Tuning a nanobody against an anti-sigma factor antagonist

The surface this nanobody covers lies near the start of its target's chain, where a beta strand runs beside a helix. The strand offers backbone groups for hydrogen bonding, while the helix presents nonpolar side chains and a negatively charged aspartate. The target is an anti-sigma factor antagonist from Gammaproteobacteria. All structures and outcomes here are computed predictions, untested by experiment.

Target sequence: MRYEISQQGNSTVLQVNEERFDAKLAPQFREVLETLTPDLSPNVVLDISNVKFMDSSGLGAVMGVYKMLRDKKIAVANAQKPVQDLFKLTRMDRLIKTYTSVDEALATAV

Starting nanobody: QVQLVESGGGLVQAGGSLRLSCAASGFTSTVFRMAWFRRAPGKEREFVAYIRWASGSTEYTDSVKGRFTISRDHAKNTVSLQMNSLRPEDTAVYYCAKMVYMSGGPIWYWGQGTRVTVSA

Modelled complex:
Amino acid sequence: MRYEISQQGNSTVLQVNEERFDAKLAPQFREVLETLTPDLSPNVVLDISNVKFMDSSGLGAVMGVYKMLRDKKIAVANAQKPVQDLFKLTRMDRLIKTYTSVDEALATAV
Amino acid sequence: QVQLVESGGGLVQAGGSLRLSCAASGFTSTVFRMAWFRRAPGKEREFVAYIRWASGSTEYTDSVKGRFTISRDHAKNTVSLQMNSLRPEDTAVYYCAKMVYMSGGPIWYWGQGTRVTVSA
Repeated sequence: MRYEISQQGNSTVLQVNEERFDAKLAPQFREVLETLTPDLSPNVVLDISNVKFMDSSGLGAVMGVYKMLRDKKIAVANAQKPVQDLFKLTRMDRLIKTYTSVDEALATAV
Repeated sequence: QVQLVESGGGLVQAGGSLRLSCAASGFTSTVFRMAWFRRAPGKEREFVAYIRWASGSTEYTDSVKGRFTISRDHAKNTVSLQMNSLRPEDTAVYYCAKMVYMSGGPIWYWGQGTRVTVSA
């Protein structure tokens, strides 16, 4: 999985640099977050600005990581319209906070 | 440009103590670990200790546990290795290292090393 990662105060920002968040990407996403877990800040922002498509496997991967990182605050930023609509339809936005930008997510951390 | 500069190496008698320091510059805001590795004469470079920069959590190779302590200073952007109860087998060139997470796997940056000699 292509990604970029940055540390900003007590927040870690992970940018997913893939267009499709599907069954092919889902296990790679889980593996990357599992590898990063010891080094993550208390607040984690998933920047999915490049993701154009997400299916049930992608949703399951995000939920799996949310459960894996129980001791942290996880948020999603920059969801495109199709993905945003999917979050609302499945009610994932009730469990994981969503923001229109990374800056907005960072402003509400700690 | 990333630079790592070690200091504090020298000659010390067995049972003695030494403190290594590493000044880091040219780093941006990213997710990383700082580490110490060592290379004894005629051997491969081996892991000594990490510190995870964000959390401060640490790991050590078994042979140094309880004797060596890695620590960080956020204000000075430095990492240190306190080495106590030194043994002749700790004789090596000690390298400061930084591991940065990137796509395709971690990237390692290395200092030039500082020599530690432990006499019997």

Residues are numbered sequentially along each chain, without an antibody numbering scheme. All three binding loops take part at the start. CDR1 reaches the target's Ile5 on the strand and Asp39 on the helix, CDR2 meets its Pro38 and Asp39, and CDR3 spans its Tyr3, Leu36 and Asp39. Each round makes one substitution in the current lead, the best design so far.

Round 1 tries M102W in CDR3, where the methionine's backbone forms a hydrogen bond with the target's Tyr3. The substitution is predicted to impair binding and is dropped. The variant has no reliable placement on the target. Tryptophan has the same backbone groups, so its bulk may be what unsettles the loop.

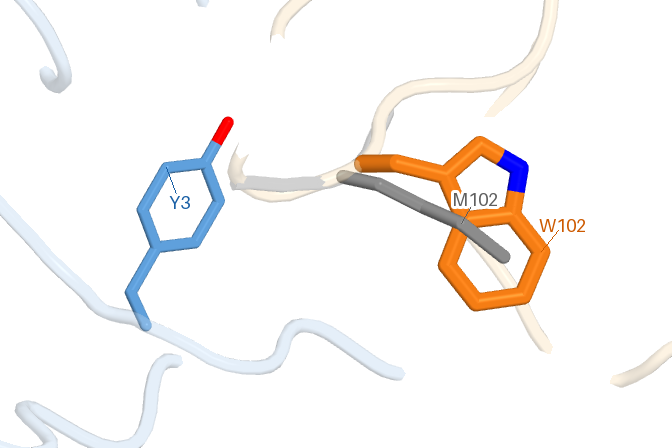
M102W beside target Tyr3, with the old side chain in gray, the new one in orange and the target in blue. Dashes in these pictures mark polar contacts in a single prediction; only those that persist from model to model count as bonds in the text.

Round 2 makes R33V in CDR1, replacing an arginine that lies against the target's Asp39 and forms a salt bridge with it. Computed binding goes up, and this becomes the current lead. Val33 only grazes Asp39, but its neighbors engage the strand: Thr30 gains a hydrogen bond to the backbone of target Gln7, and Val31 leaves Asp39 for target Ser6 and Gln7. With the nanobody's Arg52 already pairing with Asp39, a second arginine may cost more than it contributes.

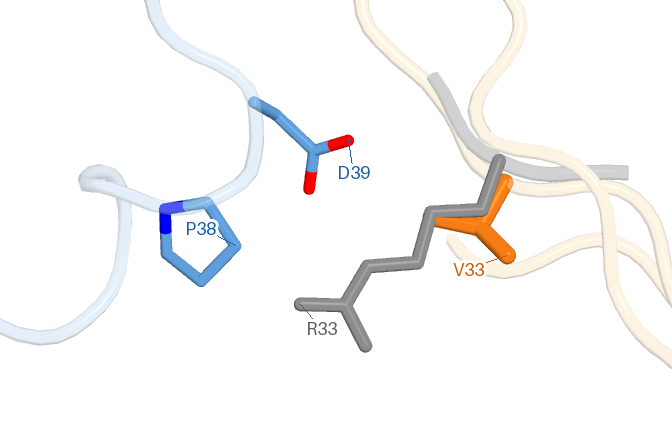
R33V with target residues Pro38 and Asp39.

In round 3, T30S removes a methyl group from the threonine that rests against target Gln7 and bonds to its backbone. The variant is inferior by the score. Serine keeps a hydroxyl yet only brushes the strand, and the nanobody's Val31 trades target Gln7 for Asp39. Threonine's branch probably helps hold the hydroxyl in bonding position.

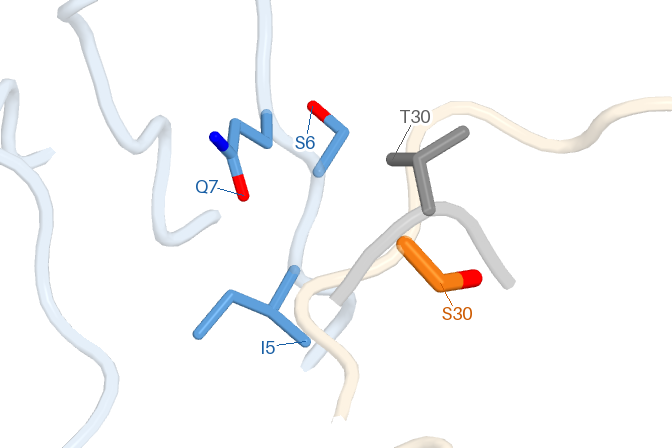
T30S alongside target Ile5, Ser6 and Gln7.

Round 4 tests S103W in CDR3, where serine hydrogen-bonds to the backbone of target Tyr3. Computed binding goes down sharply, and no dependable pose emerges. Tryptophan lacks the hydroxyl, and its double ring is probably too large to sit so near the target's main chain.

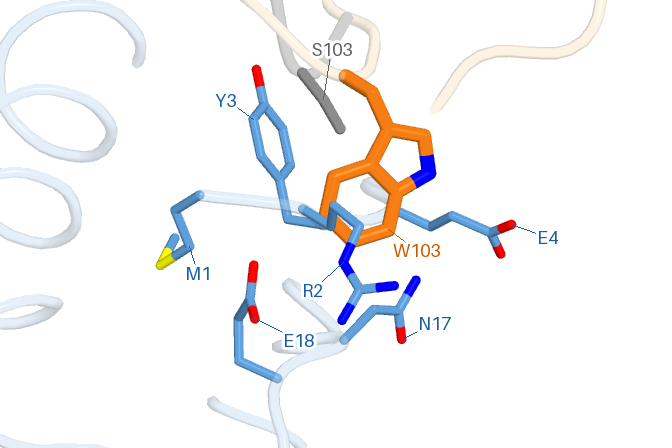
S103W overlaid on the earlier pose, with target Met1 through Glu4, Asn17 and Glu18.

Round 5 brings A54P to CDR2, at an alanine in faint contact with target Gln7. The variant outperforms the current lead in silico and replaces it, giving R33V+A54P. Proline makes only glancing contact with target Gln7 and Asp39, so the contacts do not explain the gain. Its ring might steady the loop or fill a little more space.

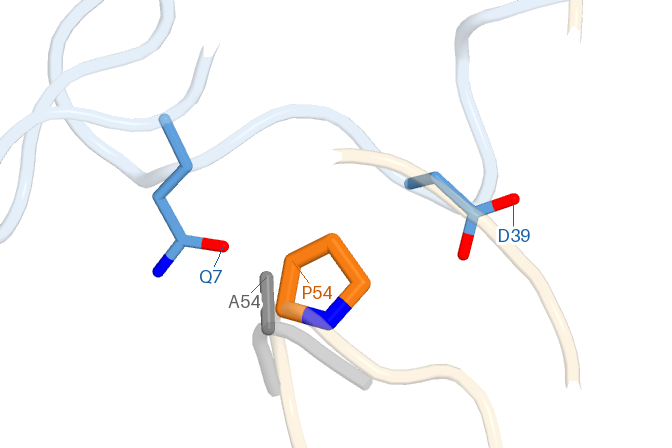
A54P with target Gln7 and Asp39.

Round 6 tries S103Y, again replacing the serine bonded to the backbone of target Tyr3. This variant is expected to be a much weaker binder, and its position on the target is uncertain. Tyrosine does have a hydroxyl, but at the far end of a ring, presumably too distant to stand in for serine's.

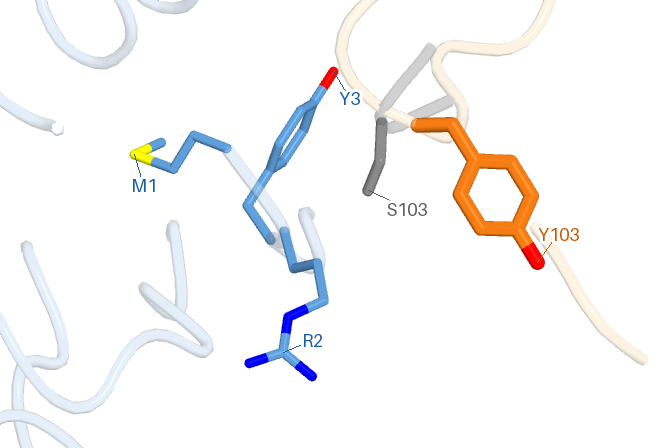
S103Y overlaid on the earlier pose, with target Met1, Arg2 and Tyr3.

In round 7, Y101K changes the CDR3 tyrosine that lies along the target's Thr35, Leu36 and Asp39 and hydrogen-bonds to that aspartate. The substitution is predicted to impair binding severely, leaving no trustworthy pose. Lysine could in principle pair with the aspartate, but a flexible charged chain is probably a poor replacement for a broad ring against the helix.

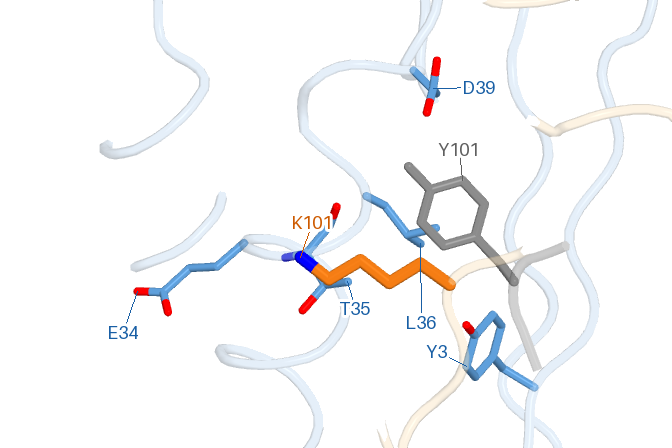
Y101K overlaid on the earlier pose, with target Tyr3, Glu34, Thr35, Leu36 and Asp39.

Round 8 applies V33R, putting arginine back where valine just reaches target Asp39. The variant underperforms in silico by a wide margin, so valine stays. Arginine recovers both its close contact and its salt bridge with Asp39, and the contacts alone do not account for the drop. One possibility is that crowding another positive charge near the nanobody's Arg52 is costly.

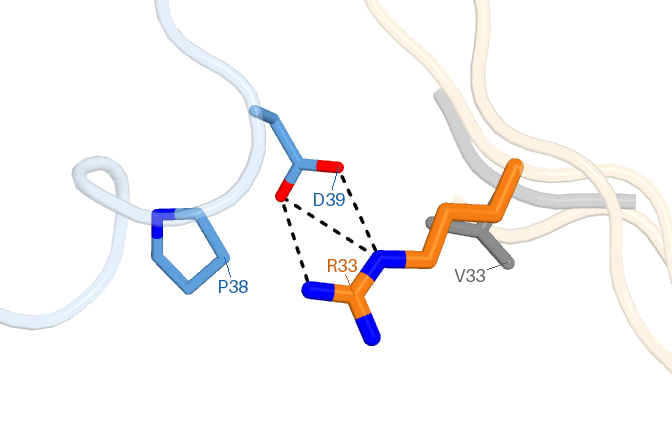
V33R with target Pro38 and Asp39.

Round 9 repeats S103W, now with Pro54 in the nanobody and the serine still bonded to the backbone of target Tyr3. The result is far inferior by the score. Again the complex cannot be modelled with confidence, suggesting that the change in CDR2 makes no room for a large ring in CDR3.

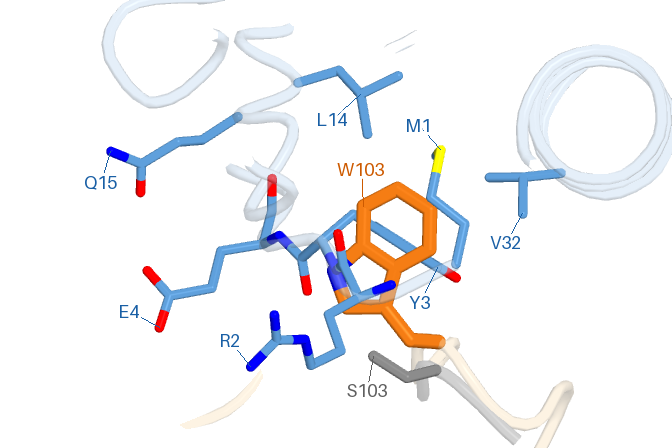
S103W overlaid on the earlier pose, with target Met1 through Glu4, Leu14, Gln15 and Val32.

Round 10 makes P54R, at the proline that skims target Gln7 and Asp39. Computed binding falls steeply, and the nanobody finds no convincing placement. Arginine may be too long for this spot, and it adds a positive charge to a loop that already carries Arg52.

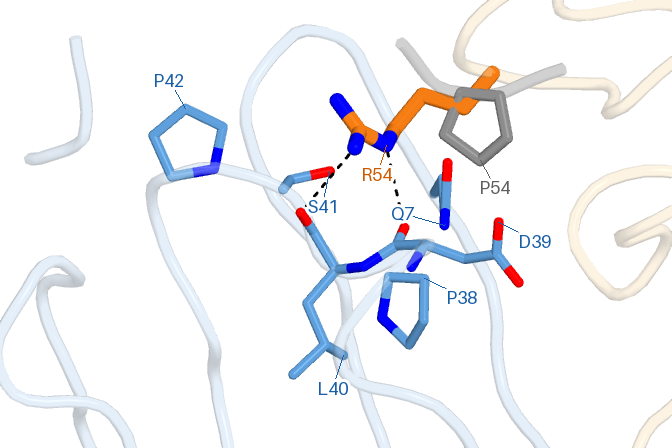
P54R with target Gln7 and Pro38 through Pro42.

Round 11 tries P54V at the same proline, with its light touch on target Gln7 and Asp39. The substitution is predicted to improve binding, and the current lead becomes R33V+A54V relative to the start. Val54 sits against Gln7, although the nanobody's Pro106 loses its contact with target Thr35. A compact branched side chain seems to reach the strand better than alanine or proline, without arginine's length or charge.

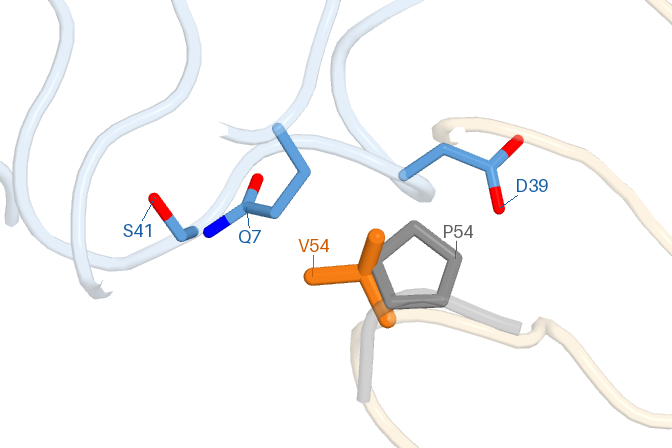
P54V with target Gln7, Asp39 and Ser41.

Round 12 revisits V33R with Val54 in place, while Val33 is still in marginal contact with target Asp39. The variant is expected to be a weaker binder and is set aside. Arg33 forms its salt bridge and the nanobody's Ser55 gains a hydrogen bond to the backbone of target Pro38, but Arg52 loses its own bridge to Asp39. That exchange supports the idea that the two arginines compete for one partner.

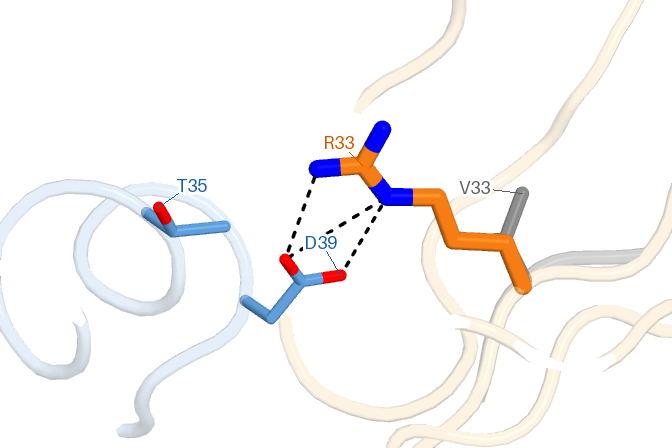
V33R with target Thr35 and Asp39.

In round 13, M34S alters a CDR1 methionine that has no consistent contact with the target. Computed binding goes down. Serine makes no lasting contact either, yet the loop's contacts shift: Val31 lets go of target Ile5, Ser6 and Gln7, while its neighbor Phe32 settles against target Ile5 and Asp39. This methionine usually points into a nanobody's core, so it likely supports CDR1 from beneath.

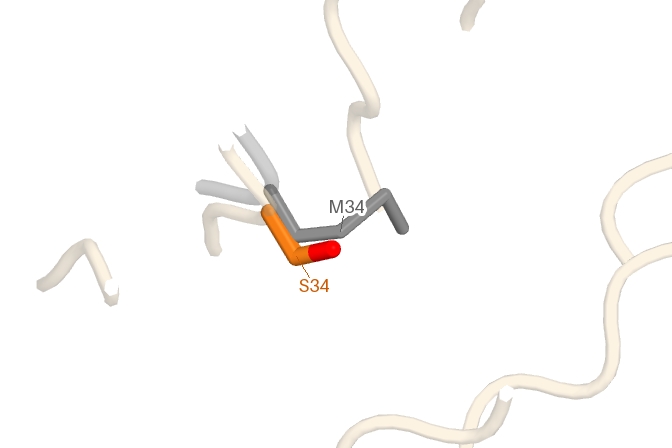
M34S, with no target residue near enough to be drawn.

Round 14 tests T30I, at the threonine that leans on target Gln7 and bonds to its backbone. The variant underperforms heavily in silico and has no well-defined pose. Isoleucine keeps the branch but is larger and lacks the hydroxyl, which suggests that branching alone is insufficient here.

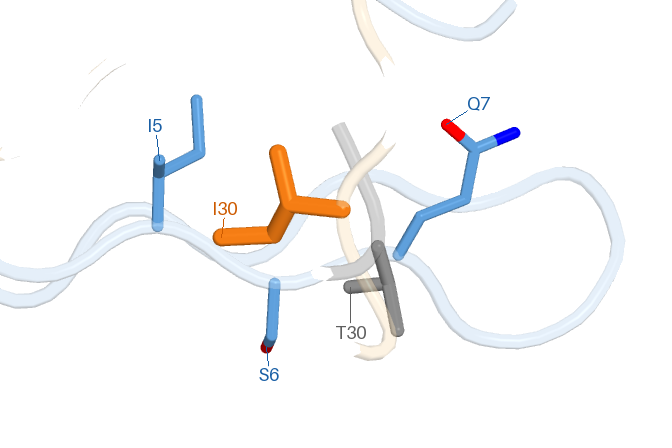
T30I alongside target Ile5, Ser6 and Gln7.

Round 15 makes Y101T, replacing the tyrosine that covers target Thr35, Leu36 and Asp39 and bonds to the aspartate. A much weaker binder is expected. No reliable arrangement of the two proteins appears. Threonine is probably too short to deliver its hydroxyl to Asp39, and like lysine it has no ring to lay on the helix.

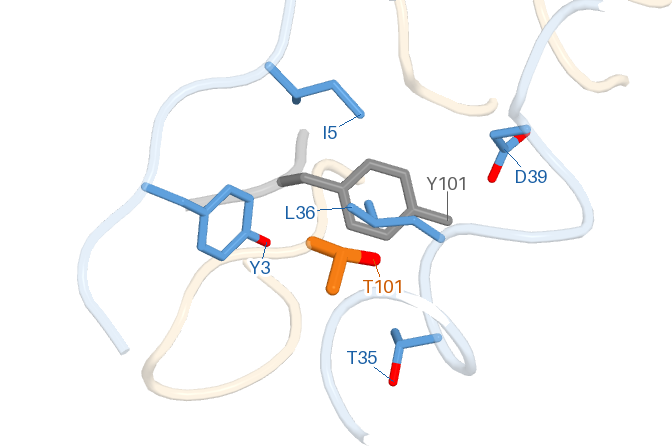
Y101T overlaid on the earlier pose, with target Tyr3, Ile5, Thr35, Leu36 and Asp39.

In round 16, T30Q puts a longer polar side chain in place of the threonine that touches and hydrogen-bonds to target Gln7. By the score, it is greatly inferior. Glutamine only skims target Ser6 and Gln7, and the nanobody's Val31 loses its hold on both. The amide can form hydrogen bonds, but apparently extends too far to preserve the close fit.

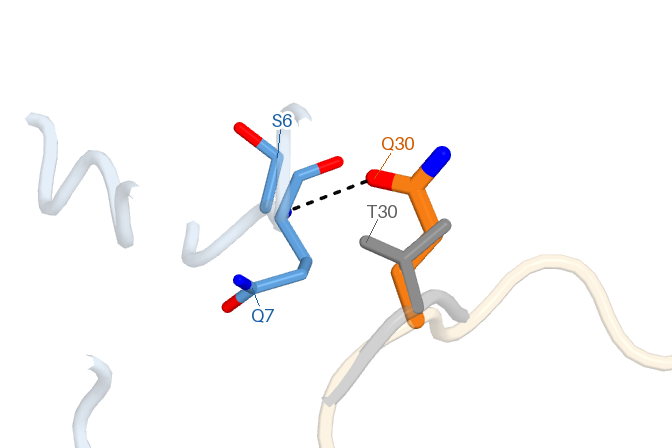
T30Q alongside target Ser6 and Gln7.

Round 17 tries R52Y in CDR2, where arginine lies against target Pro38 and Asp39 and forms a salt bridge with the latter. The substitution is predicted to impair binding greatly. Tyrosine still touches both residues, Val31 gains contact with Asp39, and the backbones of the nanobody's Phe32 and Trp53 hydrogen-bond to it. However, the salt bridge is gone, as is the bond from the nanobody's Tyr101 to Asp39. Those two interactions appear to be worth more than their replacements.

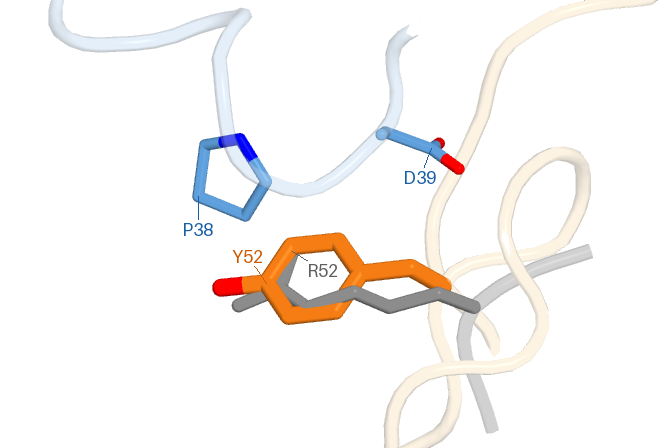
R52Y with target Pro38 and Asp39.

The best design overall is R33V+A54V, from round 11. It is far superior to the start by the score, and its predicted interface is moderately confident.

Final nanobody: QVQLVESGGGLVQAGGSLRLSCAASGFTSTVFVMAWFRRAPGKEREFVAYIRWVSGSTEYTDSVKGRFTISRDHAKNTVSLQMNSLRPEDTAVYYCAKMVYMSGGPIWYWGQGTRVTVSA

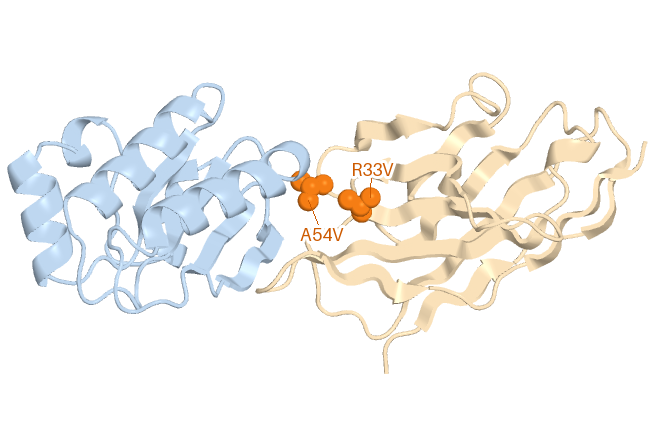
The whole final complex, with the target in pale blue, the nanobody in pale orange and side chains that differ from the start as orange spheres.

Along the target's strand, the predictions favor small side chains that fit closely. The nanobody's Thr30 and Ser103 place hydroxyls against the backbone of target Gln7 and Tyr3, respectively. Its Val31 covers target Ile5 through Gln7, and Val54 adds a compact nonpolar contact with Gln7. Threonine is preferred at position 30 over serine, isoleucine and glutamine, probably because it combines a short reach, a branch and a hydroxyl.

On the helix, the predictions favor tyrosine at nanobody position 101, for its ring and its hydrogen bond, and a single arginine partner for target Asp39 at position 52, with a small neutral residue such as valine at 33. They disfavor arginine at 33 or 54, large aromatic rings at 102 or 103, and shrinking Met34 to serine behind CDR1. On this surface, an added salt bridge or hydrogen bond is best judged together with the contacts it displaces.